Substitutions in a minibinder directed at a DUF6950 domain-containing protein

Target, a DUF6950 domain-containing protein or one domain of it: MFEKVKEVVEDYKGKDHVRGLRDCNLMVLKIFDEENYEKMRGRYSTITGGIRASKRAYGVVSMYEYLVKNNDFKEVPKDFIQPFDVIAFPESHNIYLCLGQLWFGVNDFDEFGVISPSDYADGNYMIFRKE

Starting minibinder, 94 residues: MVQESLDKARRIAAGAHTRSELESAKRVLRLFRAGNEKAVNEILEEALRAGTAGLPITVAILLVHVADDPEINPEEASAIFDVLEEALDRRLAQ

Predicted starting complex, target first:
């Protein structure tokens, strides 16, 4: 698990967000569900295209629905967050990966990088853990 | 089910949304109904850069879901889209 996370984070870090090739949904799938990662990568380049591709690949229309409905993931209370948990903002549709004291995802410059959780502490987000 | 999508359409504009979010969501709906998905995606990307994409993306998810569901016929889809437009218009009138 942590070797796969390290590999994906190092591959993404410092690179631009590119929808359908290097985005937050693909990051989660590459780490946790390589089969669906392969079904999704390169299959869309637009937001509506991504919605359709998700429906074709795993039967739901968003990463949030994927996390809620996937029996391998459980919701975890915010106080119990651990490294490699997935942070999801259902209202803004943002997705991040917990690294520990810091999160990883797309920053304000549309690049993958490390971000501070304090910038989002009051946000309406949920935490999911693969078991 | 058609009823599930109608209920979502009635609820989707509820909550603390800015006028900019509501206006973008309405533009997404109208362009989607006109078959102009290129323009829909342009609006969604602009909204992401401006930090106002939450409601417009939630609307786009509903629109694609309804339009692509083989168990929802065109008249039912139109009715769902009308309910959604009415909900957005009520919020914009406030």
């Amino acid at each position: 698990m942590f070797e796969k996370v390290k590999e994906v984070v190092e591959d993404y870090k410092g690179k631009d967000h590119v929808r359908g090739l290097r985005d937050c949904n693909l990051m989660v799938l590459k780490i946790f569900d390589e089969e669906n990662y392969e079904k999704m990568r390169g299959r869309y380049s637009t937001i509506t295209g991504g919605i359709r591709a998700s429906k074709r690949a795993y039967g739901v229309v968003s990463m949030y629905e994927y996390l809620v409905k996937n029996n391998d993931f459980k919701e975890v209370p915010k106080d119990f967050i651990q490294p490699f948990d997935v942070i999801a903002f259902p209202e803004s549709h943002n997705i991040y990966l917990c690294l520990g004291q810091l999160w990883f995802g797309v920053n304000d410059f549309d690049e993958f990088g490390v971000i501070s959780p304090s910038d989002y502490a009051d946000g309406n987000y949920m935490i999911f853990r693969k078991e | 089910m058609v009823q599930e999508s109608l209920d979502k359409a009635r609820r989707i504009a509820a909550g603390a949304h800015t006028r900019s979010e509501l206006e973008s969501a309405k533009r997404v709906l109208r362009l989607f109904r006109a078959g102009n998905e290129k323009a829909v995606n342009e609006i969604l990307e602009e909204a992401l850069r401006a930090g106002t994409a939450g409601l417009p993306i939630t609307v786009a998810i509903l629109l694609v879901h309804v339009a692509d569901d083989p168990e929802i016929n065109p008249e039912e889809a139109s009715a769902i889209f009308d309910v959604l437009e009415e909900a957005l218009d009520r919020r914009l009138a406030q």

The site on the target comprised helical residues I47, T48, I51, R52 and K55, loop residues including R19, T46 and V61, and strand residue H93. The binder met it with helix 3 (E37, N41, L44, E45) and helix 4 (G54, I57, T58, I61, V64, D68). However plausible, all structures and binding effects described here were computed rather than measured. Each round tested substitutions in the incumbent, the best design up to that point.

Introduced in round 1, N41D gave a predicted affinity about equal to that of the starting design, which remained the incumbent. In helix 3, asparagine lay against target T46 and T48 and hydrogen-bonded to T48 and the I47–T48 backbone. The similarly shaped aspartate preserved these contacts and added a hydrogen bond to target T46, without evident benefit.

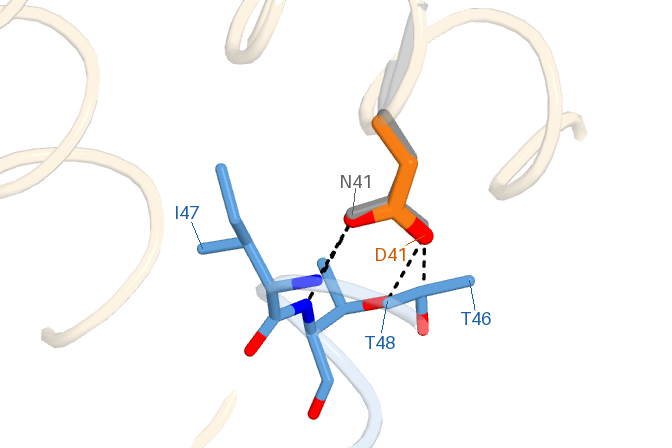
N41D is shown with the old side chain in gray, the new one in orange and target T46, I47 and T48 in blue. Each close-up shows one of several predicted models, with close polar atoms joined by dashes; some don't hold up in repeat predictions, and the text doesn't count them.

Round 2 assessed E37R, and the variant was predicted to underperform the incumbent. The helix 3 glutamate had formed a hydrogen bond to target T48 and a salt bridge with target R52. Arginine gave up both and set a positive charge beside R52, probably adding repulsion.

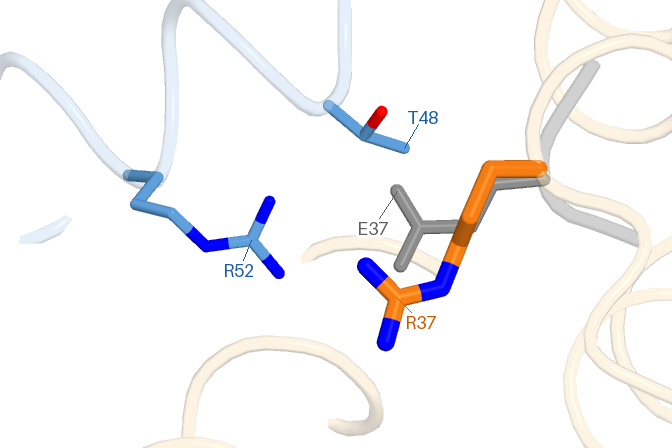
Binder substitution E37R is shown with target T48 and R52.

In round 3, D69E improved predicted binding and was carried forward. In the loop after helix 4, aspartate had only grazed target K55, whereas glutamate formed a salt bridge with it. The extra methylene group presumably brought the same negative charge within reach of the lysine.

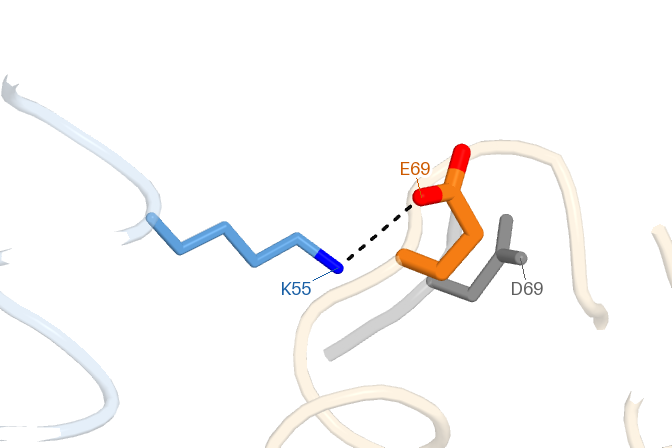
Binder substitution D69E is shown beside target K55.

With L48P in round 4, computed binding stayed about level, and leucine was retained. Its marginal contact from helix 3 with target R19 and I47 disappeared, as did the backbone hydrogen bond from binder G54 to target H93. Proline also tends to disturb helices, so the tolerance was not readily explained.

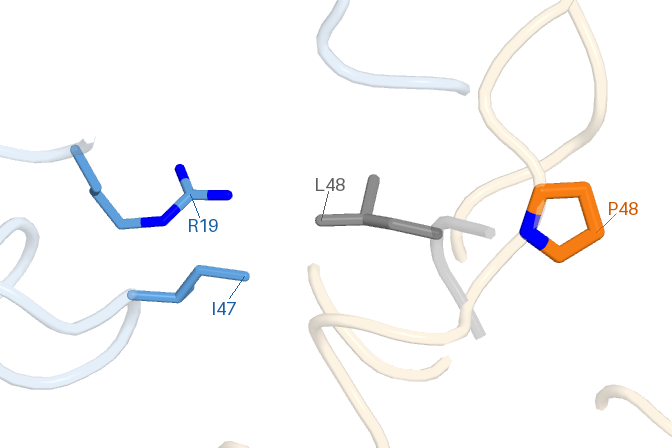
Binder substitution L48P is shown with target R19 and I47.

Introduced in round 5, V64D gave a severely compromised predicted affinity. The helix 4 valine had nestled among target T48, I51 and R52. Aspartate still touched I51 and formed a salt bridge with R52, but binder D68 switched from R52 to target K55, and binder H65 lost its hydrogen bond to that lysine. Placing a charge in a closely packed position, and rearranging its neighbours, probably cost far more than the new pairings returned.

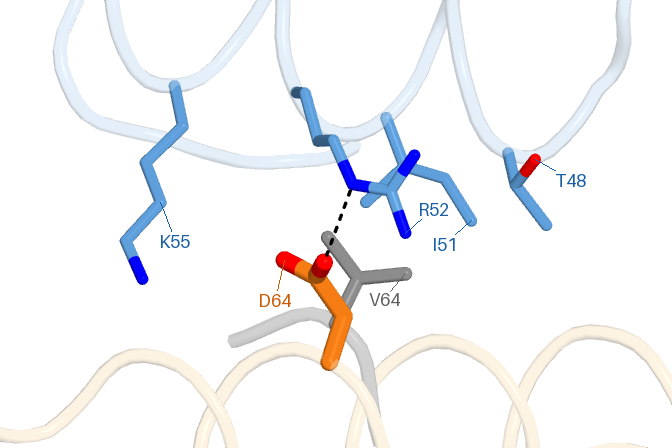
Binder substitution V64D is shown with target T48, I51, R52 and K55.

Round 6 assessed E45Y; the variant was predicted to perform like the incumbent and was not adopted. This helix 3 position stayed in contact with target I47 but exchanged a salt bridge with target R19 for a hydrogen bond to the backbone of target S45. The two interactions may have been of similar worth.

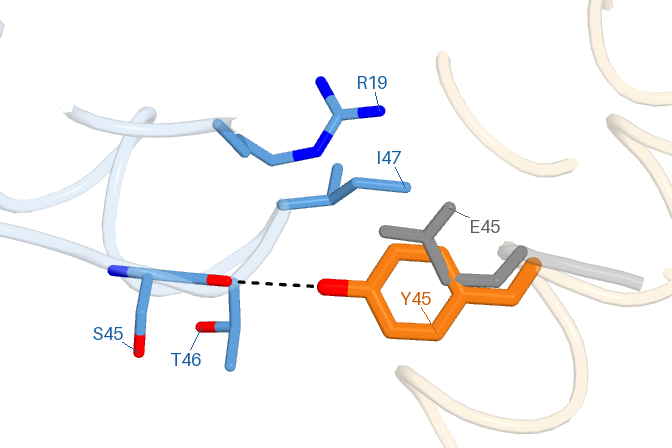
Binder substitution E45Y is shown with target R19, S45, T46 and I47.

When made together in round 7, T58I and E69D impaired predicted binding. Isoleucine in helix 4 lacked the hydroxyl that had bonded to target H93, and the bond from binder G54 to H93 also vanished. The shorter acid at loop position 69 lost the salt bridge with target K55. Binder L48 gained firmer contact with target I47, evidently too little to compensate. This round alone could not apportion the loss between the substitutions.

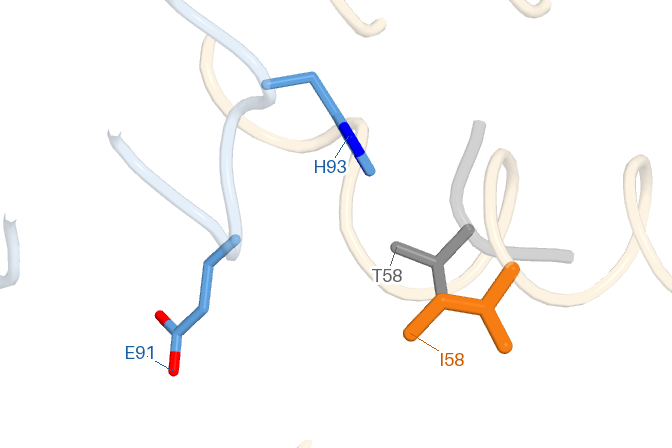
Binder substitution T58I is shown with target E91 and H93.

With L44M in round 8, modelled binding was essentially unchanged, and the incumbent stood. Both side chains rested against target I47 from helix 3, suggesting that either of these similarly sized hydrophobic residues could serve.

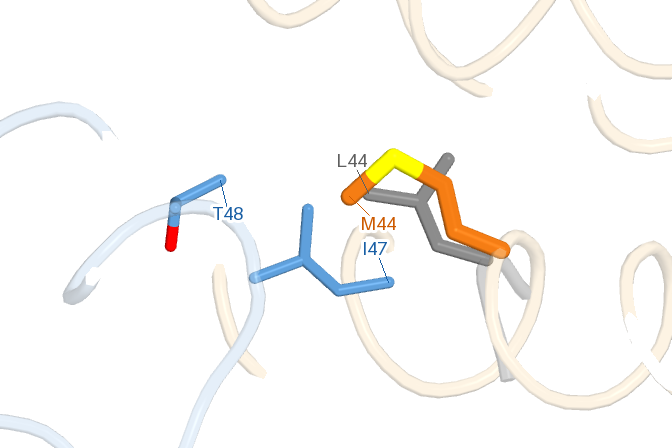
Binder substitution L44M is shown with target I47 and T48.

Introduced alone in round 9, T58I gave a lower predicted affinity. Target H93 again lost its hydrogen bonds to binder T58 and the G54 backbone, while binder L48 again settled against target I47. T58I was thus unfavorable even with binder E69 intact, which pointed to the value of polar contacts around the histidine.

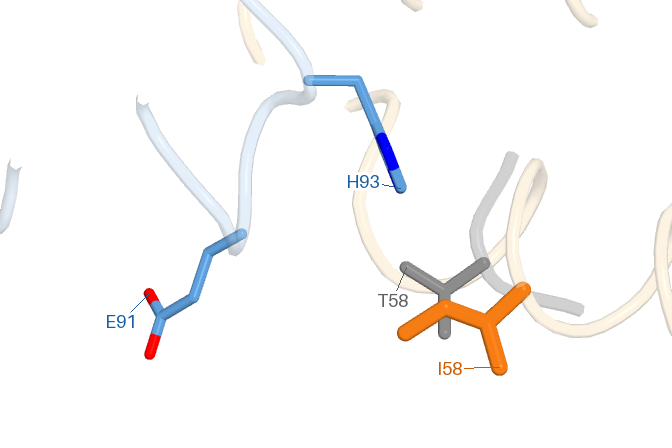
Target E91 and H93 are drawn beside binder substitution T58I.

Round 10 assessed G54Q, and the variant fell below the incumbent in predicted binding. This helix 4 position kept its backbone hydrogen bond to target H93, and the new side chain added contact with target E91 and S92. The contacts did not explain the decline, although crowding in a space suited to glycine was one possibility.

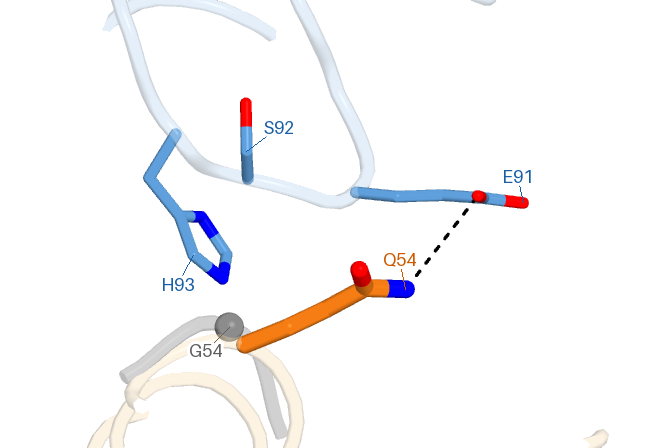
Binder substitution G54Q is shown with target E91, S92 and H93.

In round 11, D68N strengthened predicted binding and joined E69 in the incumbent. At the end of helix 4, aspartate had lain against target R52 and formed a salt bridge with it. Asparagine gave up that charge pairing but leaned on both R52 and target K55. With those basic residues already paired to binder E37 and E69, a neutral amide, which sheds water more easily than a carboxylate, may have fitted better.

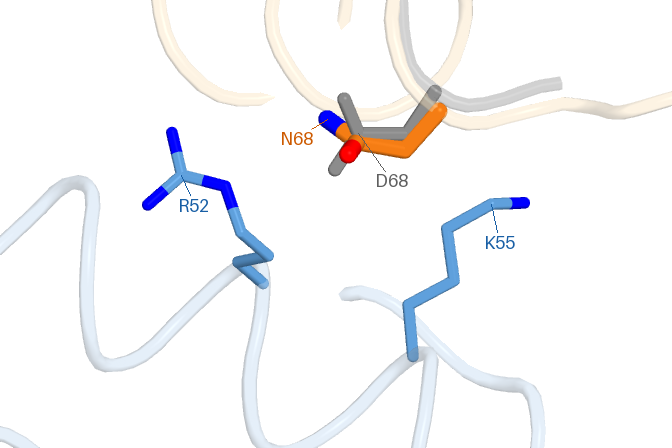
Binder substitution D68N is shown with target R52 and K55.

With L48K and I61Q in round 12, computed binding went up, and both were carried forward. In helix 3, lysine replaced a glancing contact with target R19 and I47 by a positive charge near R19, ordinarily a liability. In helix 4, glutamine lay against target I51 and V61, as isoleucine had. Binder E45 gained packing against target I47, while binder H65 lost contact with target V61. These changes offered no clear explanation, and neither substitution could be credited alone.

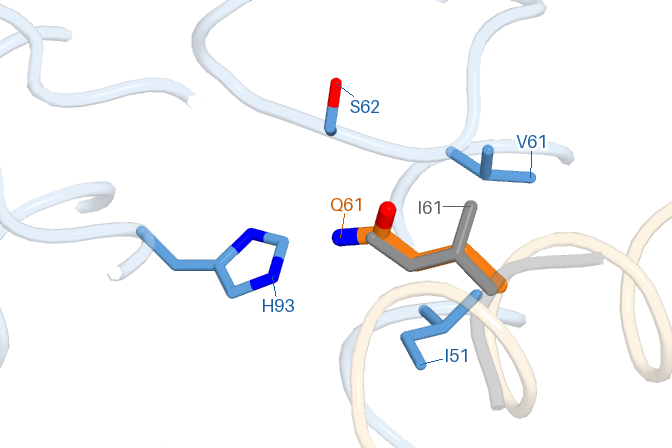
Binder substitution I61Q is shown with target I51, V61, S62 and H93.

When combined in round 13, T58L and E69Y weakened predicted binding. Leucine touched target H93 but could not replace the threonine hydrogen bond, and tyrosine merely brushed target K55 where glutamate had formed a salt bridge. Either loss could have contributed, in keeping with the earlier single substitutions at these positions.

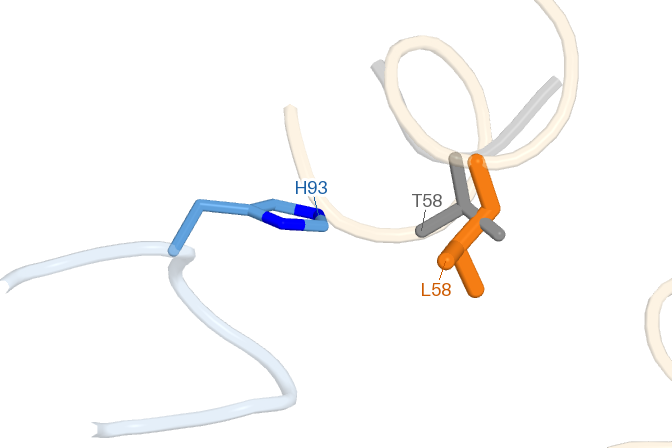
Binder substitution T58L is shown beside target H93.

With K48V in round 14, modelled binding held roughly steady, so lysine stayed. Valine removed the like charge near target R19 and made only faint contact with R19 and I47. Given that proline had also been tolerated, binder position 48 appeared permissive, indirectly suggesting that I61Q had mattered more in round 12.

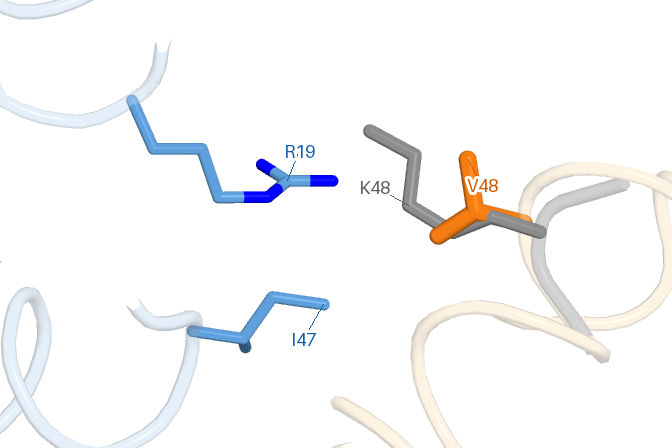
Binder substitution K48V is shown with target R19 and I47.

Introduced together in round 15, E45Y and N68Q gave a greatly reduced predicted affinity. The binder shifted on the target, and neither new residue held a stable contact: position 45 left target R19 and I47, and position 68 left target R52 and K55. Binder G54 also lost its bond to target H93, and binder V64 parted from target T48. Because E45Y had been tolerated in an earlier incumbent, N68Q or the combination may have been responsible, but N68Q was not tested alone.

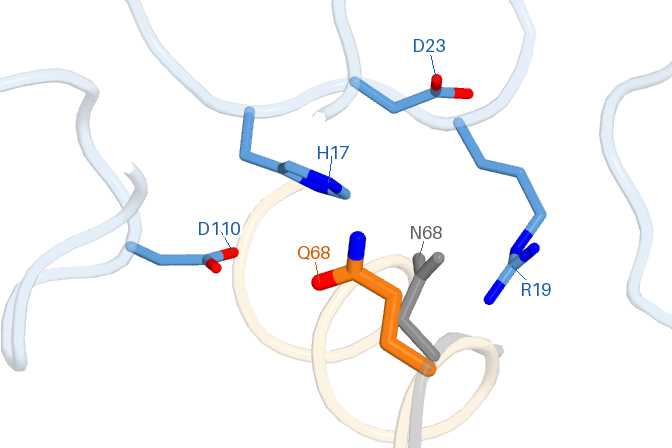
N68Q is shown with the old binder overlaid on the new pose, alongside target H17, R19, D23 and D110.

Round 16 assessed T58S with H65V, and the variant was predicted to bind less well than the incumbent. Serine preserved the hydrogen bond to target H93. Further along helix 4, valine lost the histidine's hydrogen bond to target K55 and scarcely reached target V61, while binder N68 and E69 also disengaged from K55. Losing the contacts around this lysine seemed the likelier cause, though the substitutions were not separated.

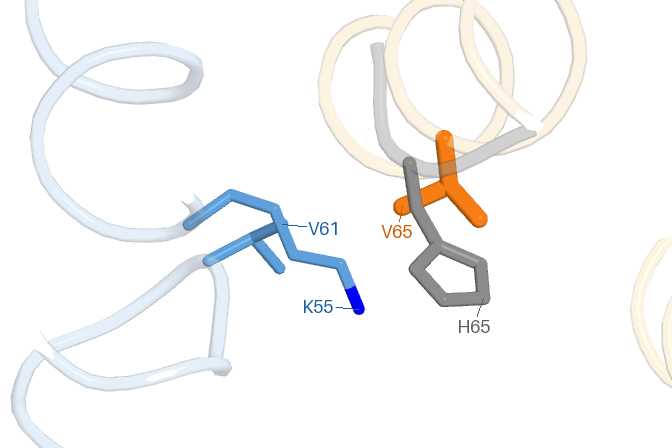
Binder substitution H65V is shown with target K55 and V61.

In round 17, E37L sharply impaired predicted binding. Glutamate had touched and hydrogen-bonded to target T48 and paired with target R52, whereas leucine found no lasting partner. The binder moved, and its V64 lost contact with T48. Together with E37R, this suggested that the acid helped to anchor helix 3.

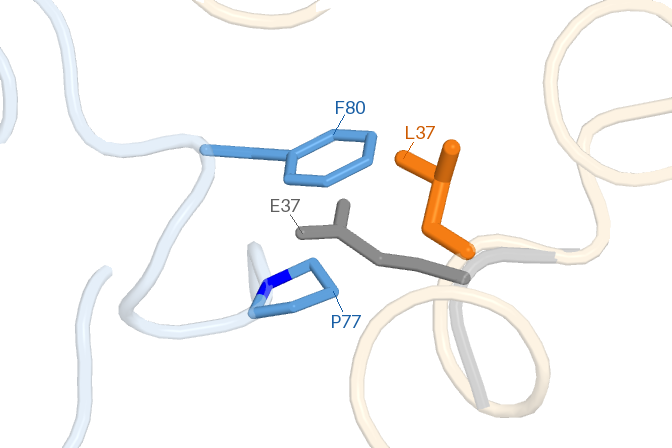
E37L is shown with the old binder overlaid on the new pose, alongside target P77 and F80.

The best design overall was the incumbent from round 12, carrying L48K, I61Q, D68N and D69E. It ranked far above the starting design in predicted binding, and its interface was modelled with confidence.

Final sequence: MVQESLDKARRIAAGAHTRSELESAKRVLRLFRAGNEKAVNEILEEAKRAGTAGLPITVAQLLVHVANEPEINPEEASAIFDVLEEALDRRLAQ

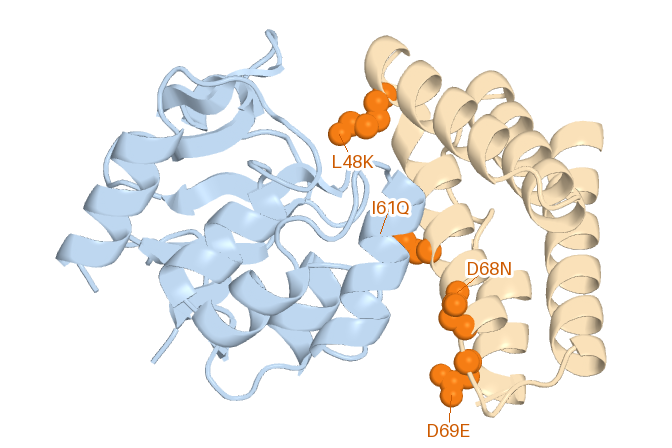
The final complex is shown with the target in pale blue, the binder in pale orange and the side chains that differ from the start as orange spheres.

Against this target, the predictions favored a largely hydrophobic centre bordered by well-placed polar groups. Binder L44, or methionine in its place, covered target I47, while the small, nonpolar V64 sat among target T48, I51 and R52. Nearby, glutamine was accommodated at binder position 61. Around target R52 and K55, the preferred binder residues were glutamate at 37 and 69 and neutral asparagine at 68, probably aided by a hydrogen-bonding histidine at 65. Target H93 was best served by glycine at binder position 54 and a hydroxyl-bearing side chain at 58, alongside I57, which was not varied.

The predictions left more latitude at binder position 41, where asparagine or aspartate bonded to the target backbone, and at the peripheral position 48. Position 45 accepted glutamate or, as a single substitution, tyrosine. They disfavored a basic or hydrophobic residue at 37, an acid at 64, the pairing of E45Y with N68Q, glutamine at 54, a purely hydrophobic side chain at 58, and changes that stripped contacts from target K55.